A minibinder against a dual specificity protein phosphatase

The surface that this 66-residue minibinder covers on its target, a dual specificity protein phosphatase, is an exposed strand edge flanked by loops and short helices. All structures and binding effects described here are computed, and none has been measured.

The target: MIPRMKICSRQQSSINELEIILDSCSVELHHVDEVWPRVYLGDLLIAKDKEELKRLGITHVLNVAHASWECTDLIVYDKKIHYYGITAEDCPEFDISVYFHPAAEYIHNAISMPEGKILVHCVLGKSRSASMVLAYLMIYHHLSLEDAIRKVIQHRAISPNRGFLKHLQDLDIQLRGQIQICKLV

The starting binder: GIPPKVVKLEISNGRLYAVLEFTEEQREDLKRAHKVLEENGKPYTIEAEDDTAYVTILAEYIELLQ

This is the structural model for those sequences.
Amino acid sequence: MIPRMKICSRQQSSINELEIILDSCSVELHHVDEVWPRVYLGDLLIAKDKEELKRLGITHVLNVAHASWECTDLIVYDKKIHYYGITAEDCPEFDISVYFHPAAEYIHNAISMPEGKILVHCVLGKSRSASMVLAYLMIYHHLSLEDAIRKVIQHRAISPNRGFLKHLQDLDIQLRGQIQICKLV
Amino acid sequence: GIPPKVVKLEISNGRLYAVLEFTEEQREDLKRAHKVLEENGKPYTIEAEDDTAYVTILAEYIELLQ
């Protein structure tokens, strides 16, 4: 019969199916969009716009495209802004998955503080930083990868590269596999 | 230049990481560490709070900074 397996099973959309969902987004792209309560996803231009970050009340920054020249910007950020930088490359061969849990925890801690708001950004705000927001939703809000994508694209067009999508699929399987193991005991 | 101060060692995913501390007075040391890591293609993370930055690298990369 059908399948008591529907909850745990082959709910693994193919990369092609995920890309079709991503391409269905019709919202206007801005330099920054609030994609989840207190979670802002944006590009490098918004990250350098200190007046706008202050107006938005950003308390934490996660830069998924940190580079050596950012050191000056770290010092220029107000002491009230916490900063976390990851030196990730936007290419399918880069193993971004090693940063999923640390980044998700940073996002969670930031928005758990009173008045906490986090900007998660990279250069374009569409691949590296988007992948981290998706991982956060999967880890802390228990969304499937497909559901996390559908939540984010209601607010911002994103396009993680295919390697990152594969890493996110692996995370999705791991998180569901942990649930299955707990059920079987 | 002062050698980087290792303030913590962490094991994550079976790999040993070192956390390096840089105060505001060590700004030039921080810039130099960034440049060395970048020139050698070594990934790292950085966390900054107040006047202090913490750079996390695989412990094996510490030798590059000395």

The binder's Y44, I46 and A48 pair backbone to backbone with the target's T87, G85 and Y83. Alongside, the binder's first helix rests on target H66, S68 and C71. Each variant is compared with the working design, the best binder so far.

How does binding shift with K35R+E47Q+E49H? On the helix, K35 grazes target S68; on the pairing strand, E47 skims target Y83, Y84 and Y106, and E49 rests on target H82. Predicted binding shifts upward, and this becomes the working design. Q47 settles against target Y84 and H49 hydrogen-bonds to target H82, while R35 has no lasting partner. A closer fit along the strand may explain the gain.

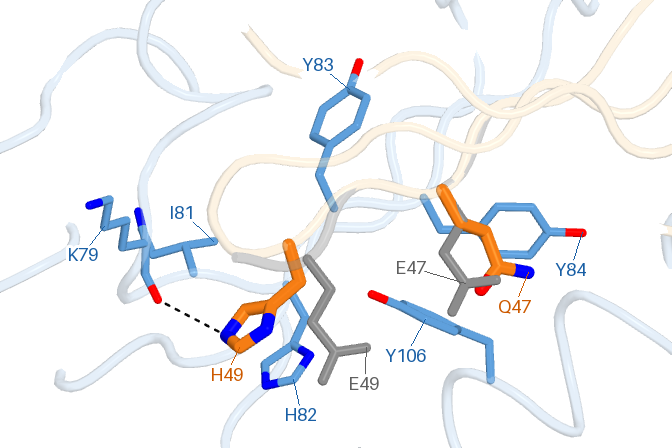
E47Q+E49H near target H82 and Y84, with old side chains gray, new ones orange and target residues blue. Here and below, any dashes link polar atoms that lie close in one sampled model; the description keeps to bonds found in a majority of the models.

Is N13R+P43H a favorable change? Both lie in loops, N13 without a steady contact and P43 just brushing target T87 and Y99. Yes, it is predicted to be favorable, and both mutations stay. R13 hydrogen-bonds to the backbone of target S97 and lies against V98. H43 hydrogen-bonds to target E89 and meets F94. Together they seem to widen the interface.

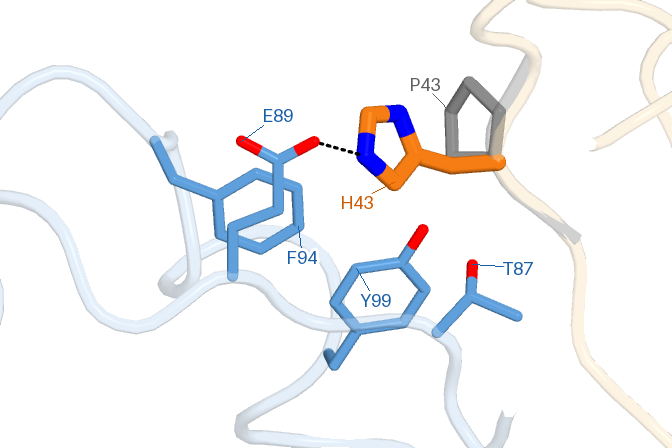
P43H beside target T87, E89 and F94.

Does R27I+D51F make the binder bind better? Helix residue R27 grazes target Y77, and loop residue D51 forms a salt bridge with target K79. No, predicted binding is far worse, and no reliable docking emerges. Trading two charges for greasy side chains may suit this edge poorly, though either mutation could be responsible.

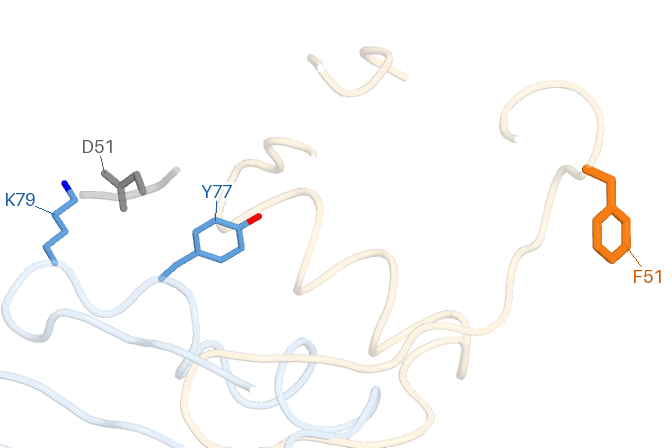
D51F laid onto the earlier pose, near target Y77 and K79.

If the binder carried R13N+T45V+H49S, would binding strengthen? R13 holds target S97 and V98, strand residue T45 nestles among target Y84, I86 and Y99, and H49 touches target H82 and the backbone of K79. No, it is expected to weaken greatly, with no dependable placement. Shorter side chains at 13 and 49 may lose their reach, and valine lacks threonine's hydroxyl.

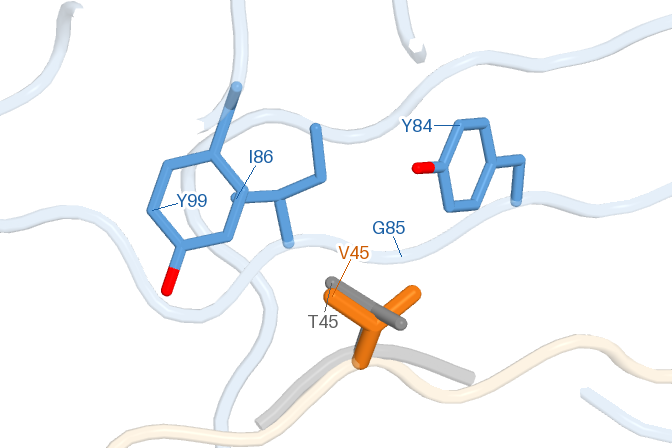
T45V overlaid on the earlier pose, with target Y84, I86 and Y99.

Which way does binding move with T23S+H43R? Loop residue T23 brushes target Y77, while H43 engages target E89 and F94. It moves sharply downward in the prediction, and the binder's position becomes uncertain. Arginine might seem a natural partner for glutamate, but histidine's compact ring may fit better here.

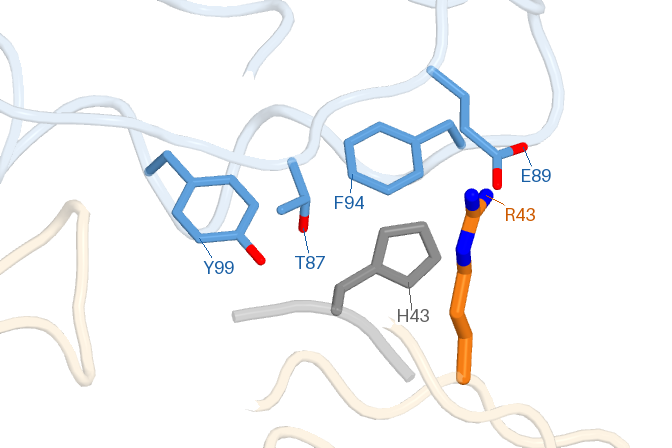
H43R set on the earlier pose, beside target E89 and F94.

Would you call H43S+T45W+H49T favorable? H43 meets target E89 and F94, T45 meets target Y84, I86 and Y99, and H49 meets target K79 and H82. No, it is computed to be highly unfavorable, without a convincing complex. Tryptophan may crowd the strand just as both histidine rings are removed.

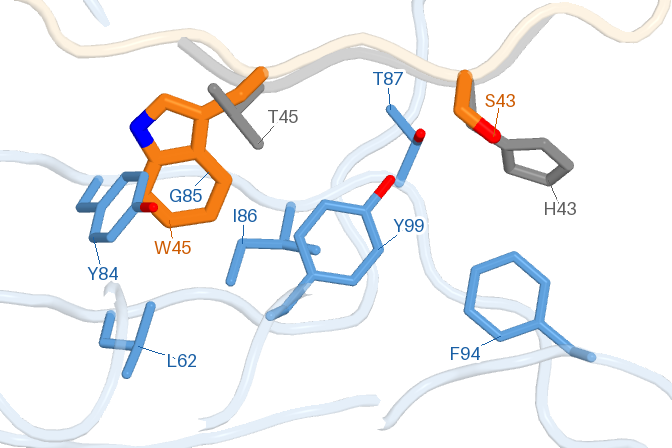
T45W+H43S on the earlier pose, among target Y84, I86, F94 and Y99.

Does H34Y+Y44T improve binding? Helix residue H34 hydrogen-bonds to target H66 and touches S68 and C71, while loop residue Y44 lies against target H66 and T87. No, modelled binding is much worse. Y34 keeps its neighbors but loses the hydrogen bond, and T44 keeps the backbone pairing but leaves target H66. R13 also loses its bond to target S97. A looser hold on target H66 may outweigh new contacts with target L74 and K79.

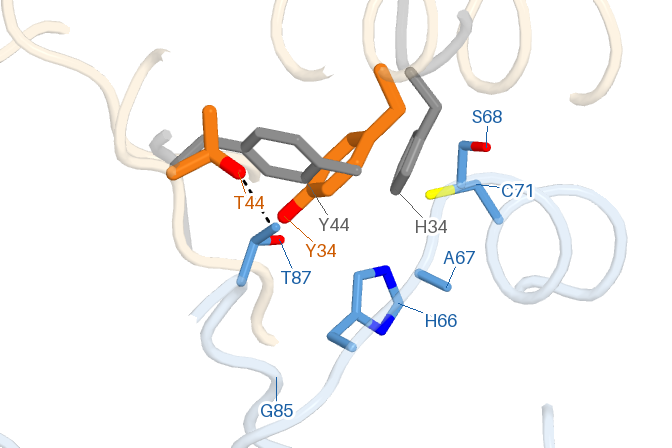
H34Y+Y44T around target H66, S68 and T87.

With K31F+H34L in the helix, would binding get stronger? K31 leans on target T72, and H34 on target H66, S68 and C71. Yes, it is predicted to strengthen, and this becomes the working design. F31 covers target S68 and T72, and L34 touches S68. Y44 now supplies the hydrogen bond to target H66, while R35 and E38 gain contact with target S68 and A67, respectively. The helix plausibly seats more snugly.

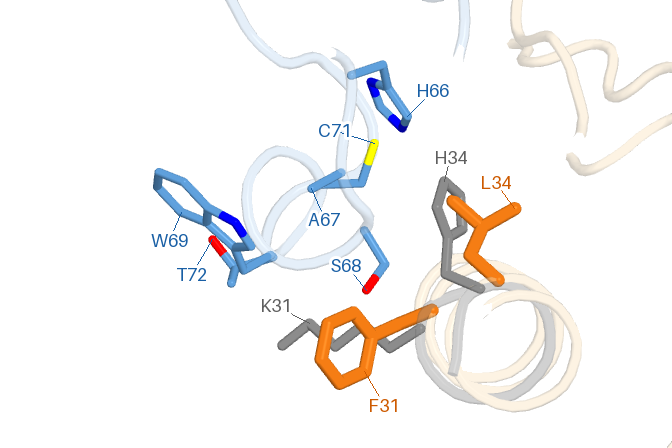
K31F+H34L facing target H66, S68, C71 and T72.

How does binding respond to L34Q+I62L? L34 rests on target S68, and I62, in the second helix, has no steady contact. Predicted binding goes down. Q34 keeps that contact and hydrogen-bonds to target H66, while L62 stays off the interface. However, E38 loses target A67 and Y44 loses a bond to the backbone of target S68, so the new hydrogen bond may come at its neighbors' expense.

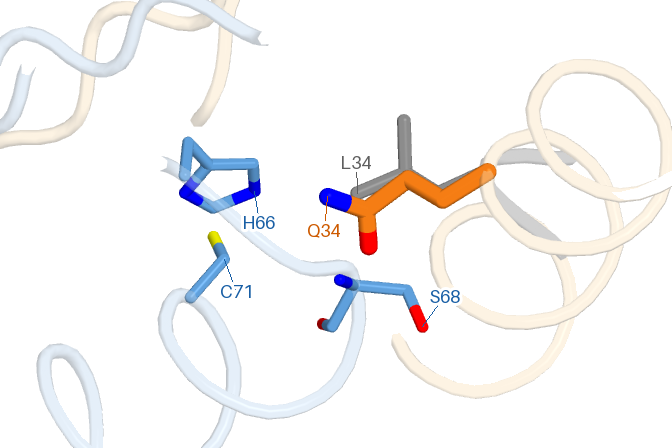
L34Q with target H66, S68 and C71.

Is R27F+L34Q a change for the better? R27 now hydrogen-bonds to the backbone of target T72, and L34 touches target S68. No, the prediction is strongly unfavorable and offers no trustworthy docking. Phenylalanine cannot donate arginine's hydrogen bond, which may be part of the cost.

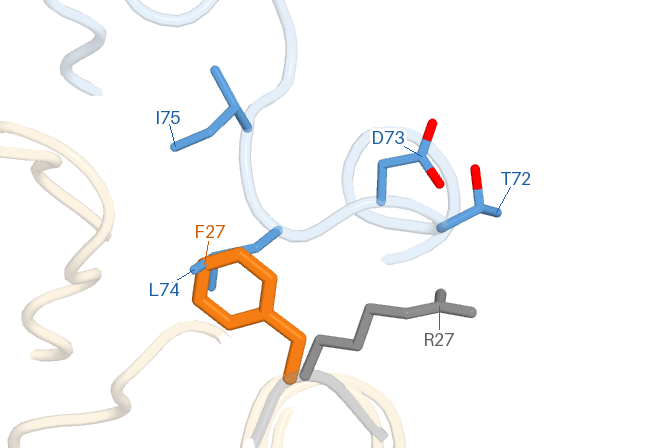
R27F placed on the earlier pose, near target T72, D73 and L74.

Does the binder do better with S12A+L34Q? S12, on the first strand, has no regular partner, and L34 sits against target S68. No, it is predicted to bind worse. A12 makes no steady contact, and Q34 again bonds to target H66. F31, R35 and Y44 all lose contacts with target S68, suggesting a looser fit there.

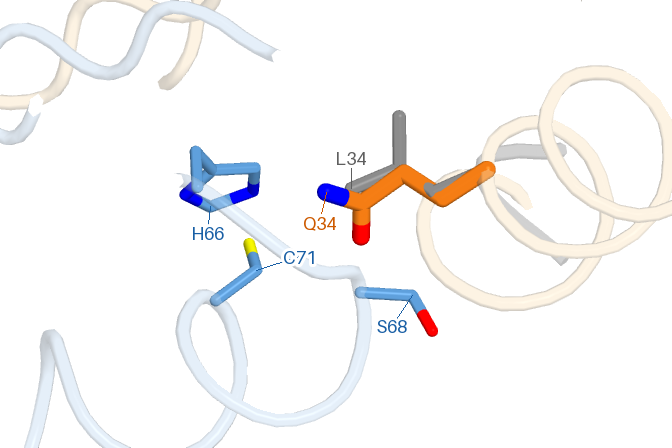
L34Q next to target H66, S68 and C71.

Would T45Y+T52I strengthen binding? T45 lies among target Y84, I86 and Y99, whereas T52, on the fourth strand, has no stable contact. No, computed binding weakens severely, and the binder finds no clear placement. A large ring may not fit at 45, although T52I could also disturb the binder's fold.

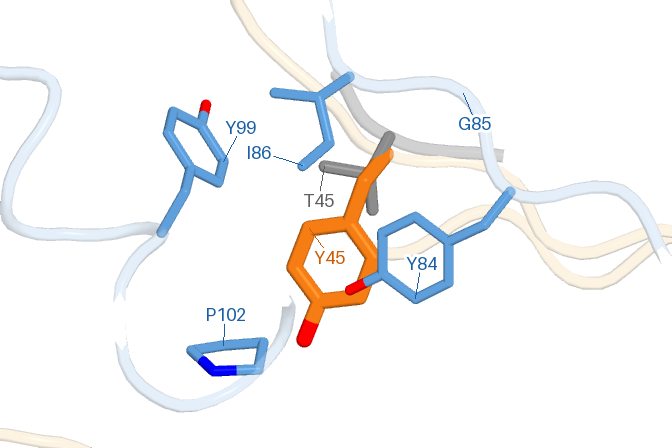
T45Y among target Y84, I86 and Y99.

How does binding shift, if at all, with L34Q+D51G? L34 contacts target S68, and D51 makes its salt bridge with target K79. It shifts upward in the prediction, and both mutations enter the working design. Q34 bonds to target H66, while Y44 gives up its bonds to target H66 and S68, and E38 leaves target A67. G51 only grazes target K79, which now pairs with binder E24. Since L34Q loses in its other combinations, glycine probably drives the gain, perhaps by letting the loop relax.

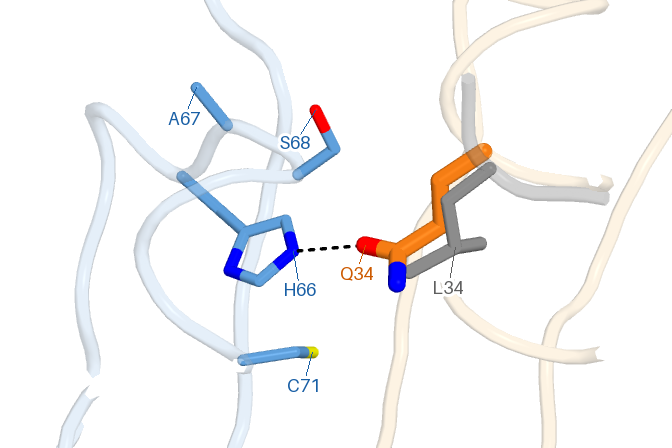
L34Q beside target H66, A67 and S68.

Is R27Y+F31M+Y44A favorable? R27 now rests on target Y77, F31 on target S68, and Y44 on target H66 and T87. No, it is modelled as very unfavorable. Y27 only skims target T72, M31 lies against that same residue, and R35 loses target S68. A44 keeps the backbone bonds to target T87 but no longer covers H66, suggesting that pairing alone is not enough.

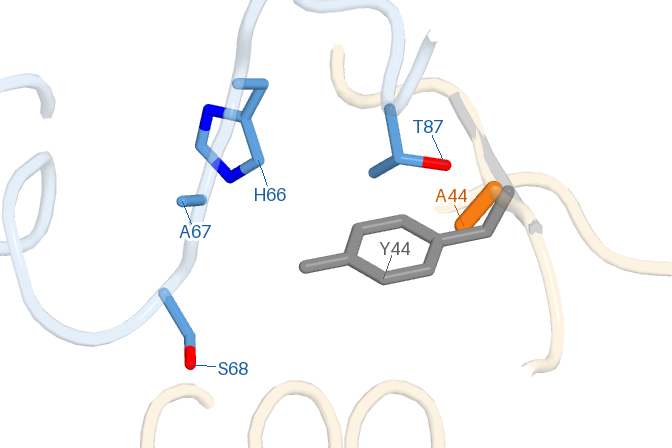
Y44A near target H66 and T87.

Does R13V+Y44H+I46R give better binding? R13 touches target V98, Y44 covers target H66 and T87, and strand residue I46 lies against target H66 while pairing with G85. No, predicted binding is far worse, with no credible bound arrangement. A long, charged side chain at 46 may disrupt the central packing, though the three effects cannot be separated.

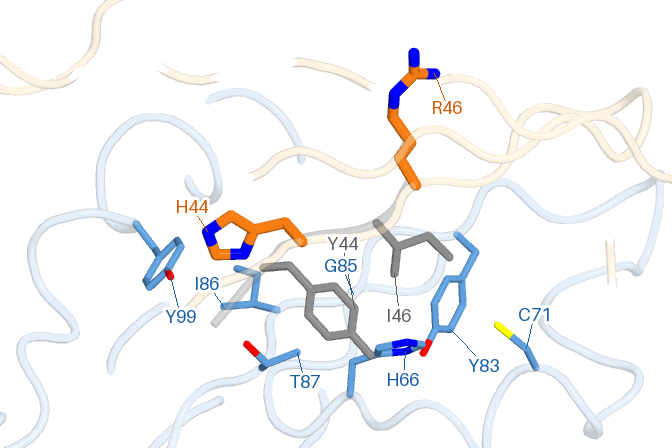
Y44H+I46R superposed on the earlier pose, with target H66, G85 and T87.

The best design overall carries N13R+K31F+H34Q+K35R+P43H+E47Q+E49H+D51G and is predicted to bind far better than the start, with a confidently modelled interface.

Its sequence: GIPPKVVKLEISRGRLYAVLEFTEEQREDLFRAQRVLEENGKHYTIQAHDGTAYVTILAEYIELLQ

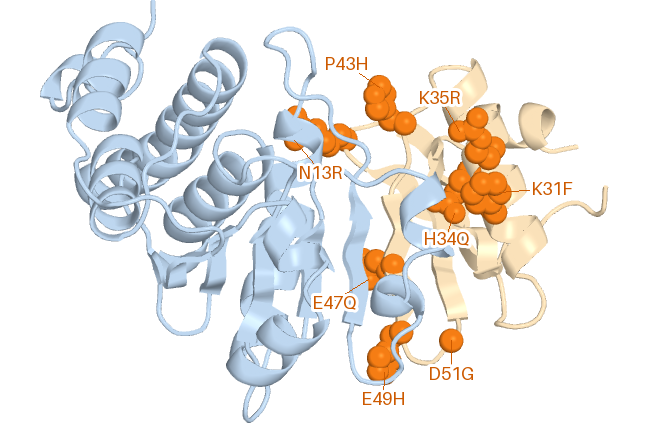
The final complex, with the target pale blue, the binder pale orange and side chains that differ from the start as orange spheres.

What, then, does this target want? The predictions favor backbone pairing from binder positions 44, 46 and 48, with tyrosine at 44 and isoleucine at 46 covering target H66, and a small threonine at 45. Around that core they favor Q47 and H49 against target Y84 and H82, H43 against target E89 and F94, and a long R13 reaching target V98. On the helix they favor hydrophobic L30 by target C71, aromatic F31 and hydrogen-bonding E38 at target S68, and leucine or glutamine at 34. Glutamine comes out ahead only alongside G51, with E24 supplying the acidic partner for target K79.

The predictions argue against replacing the binder's R27, H43, Y44 or T45, and against a charge at 46. Every such variant fares far worse, but each carries other mutations too, so these cautions remain inferences.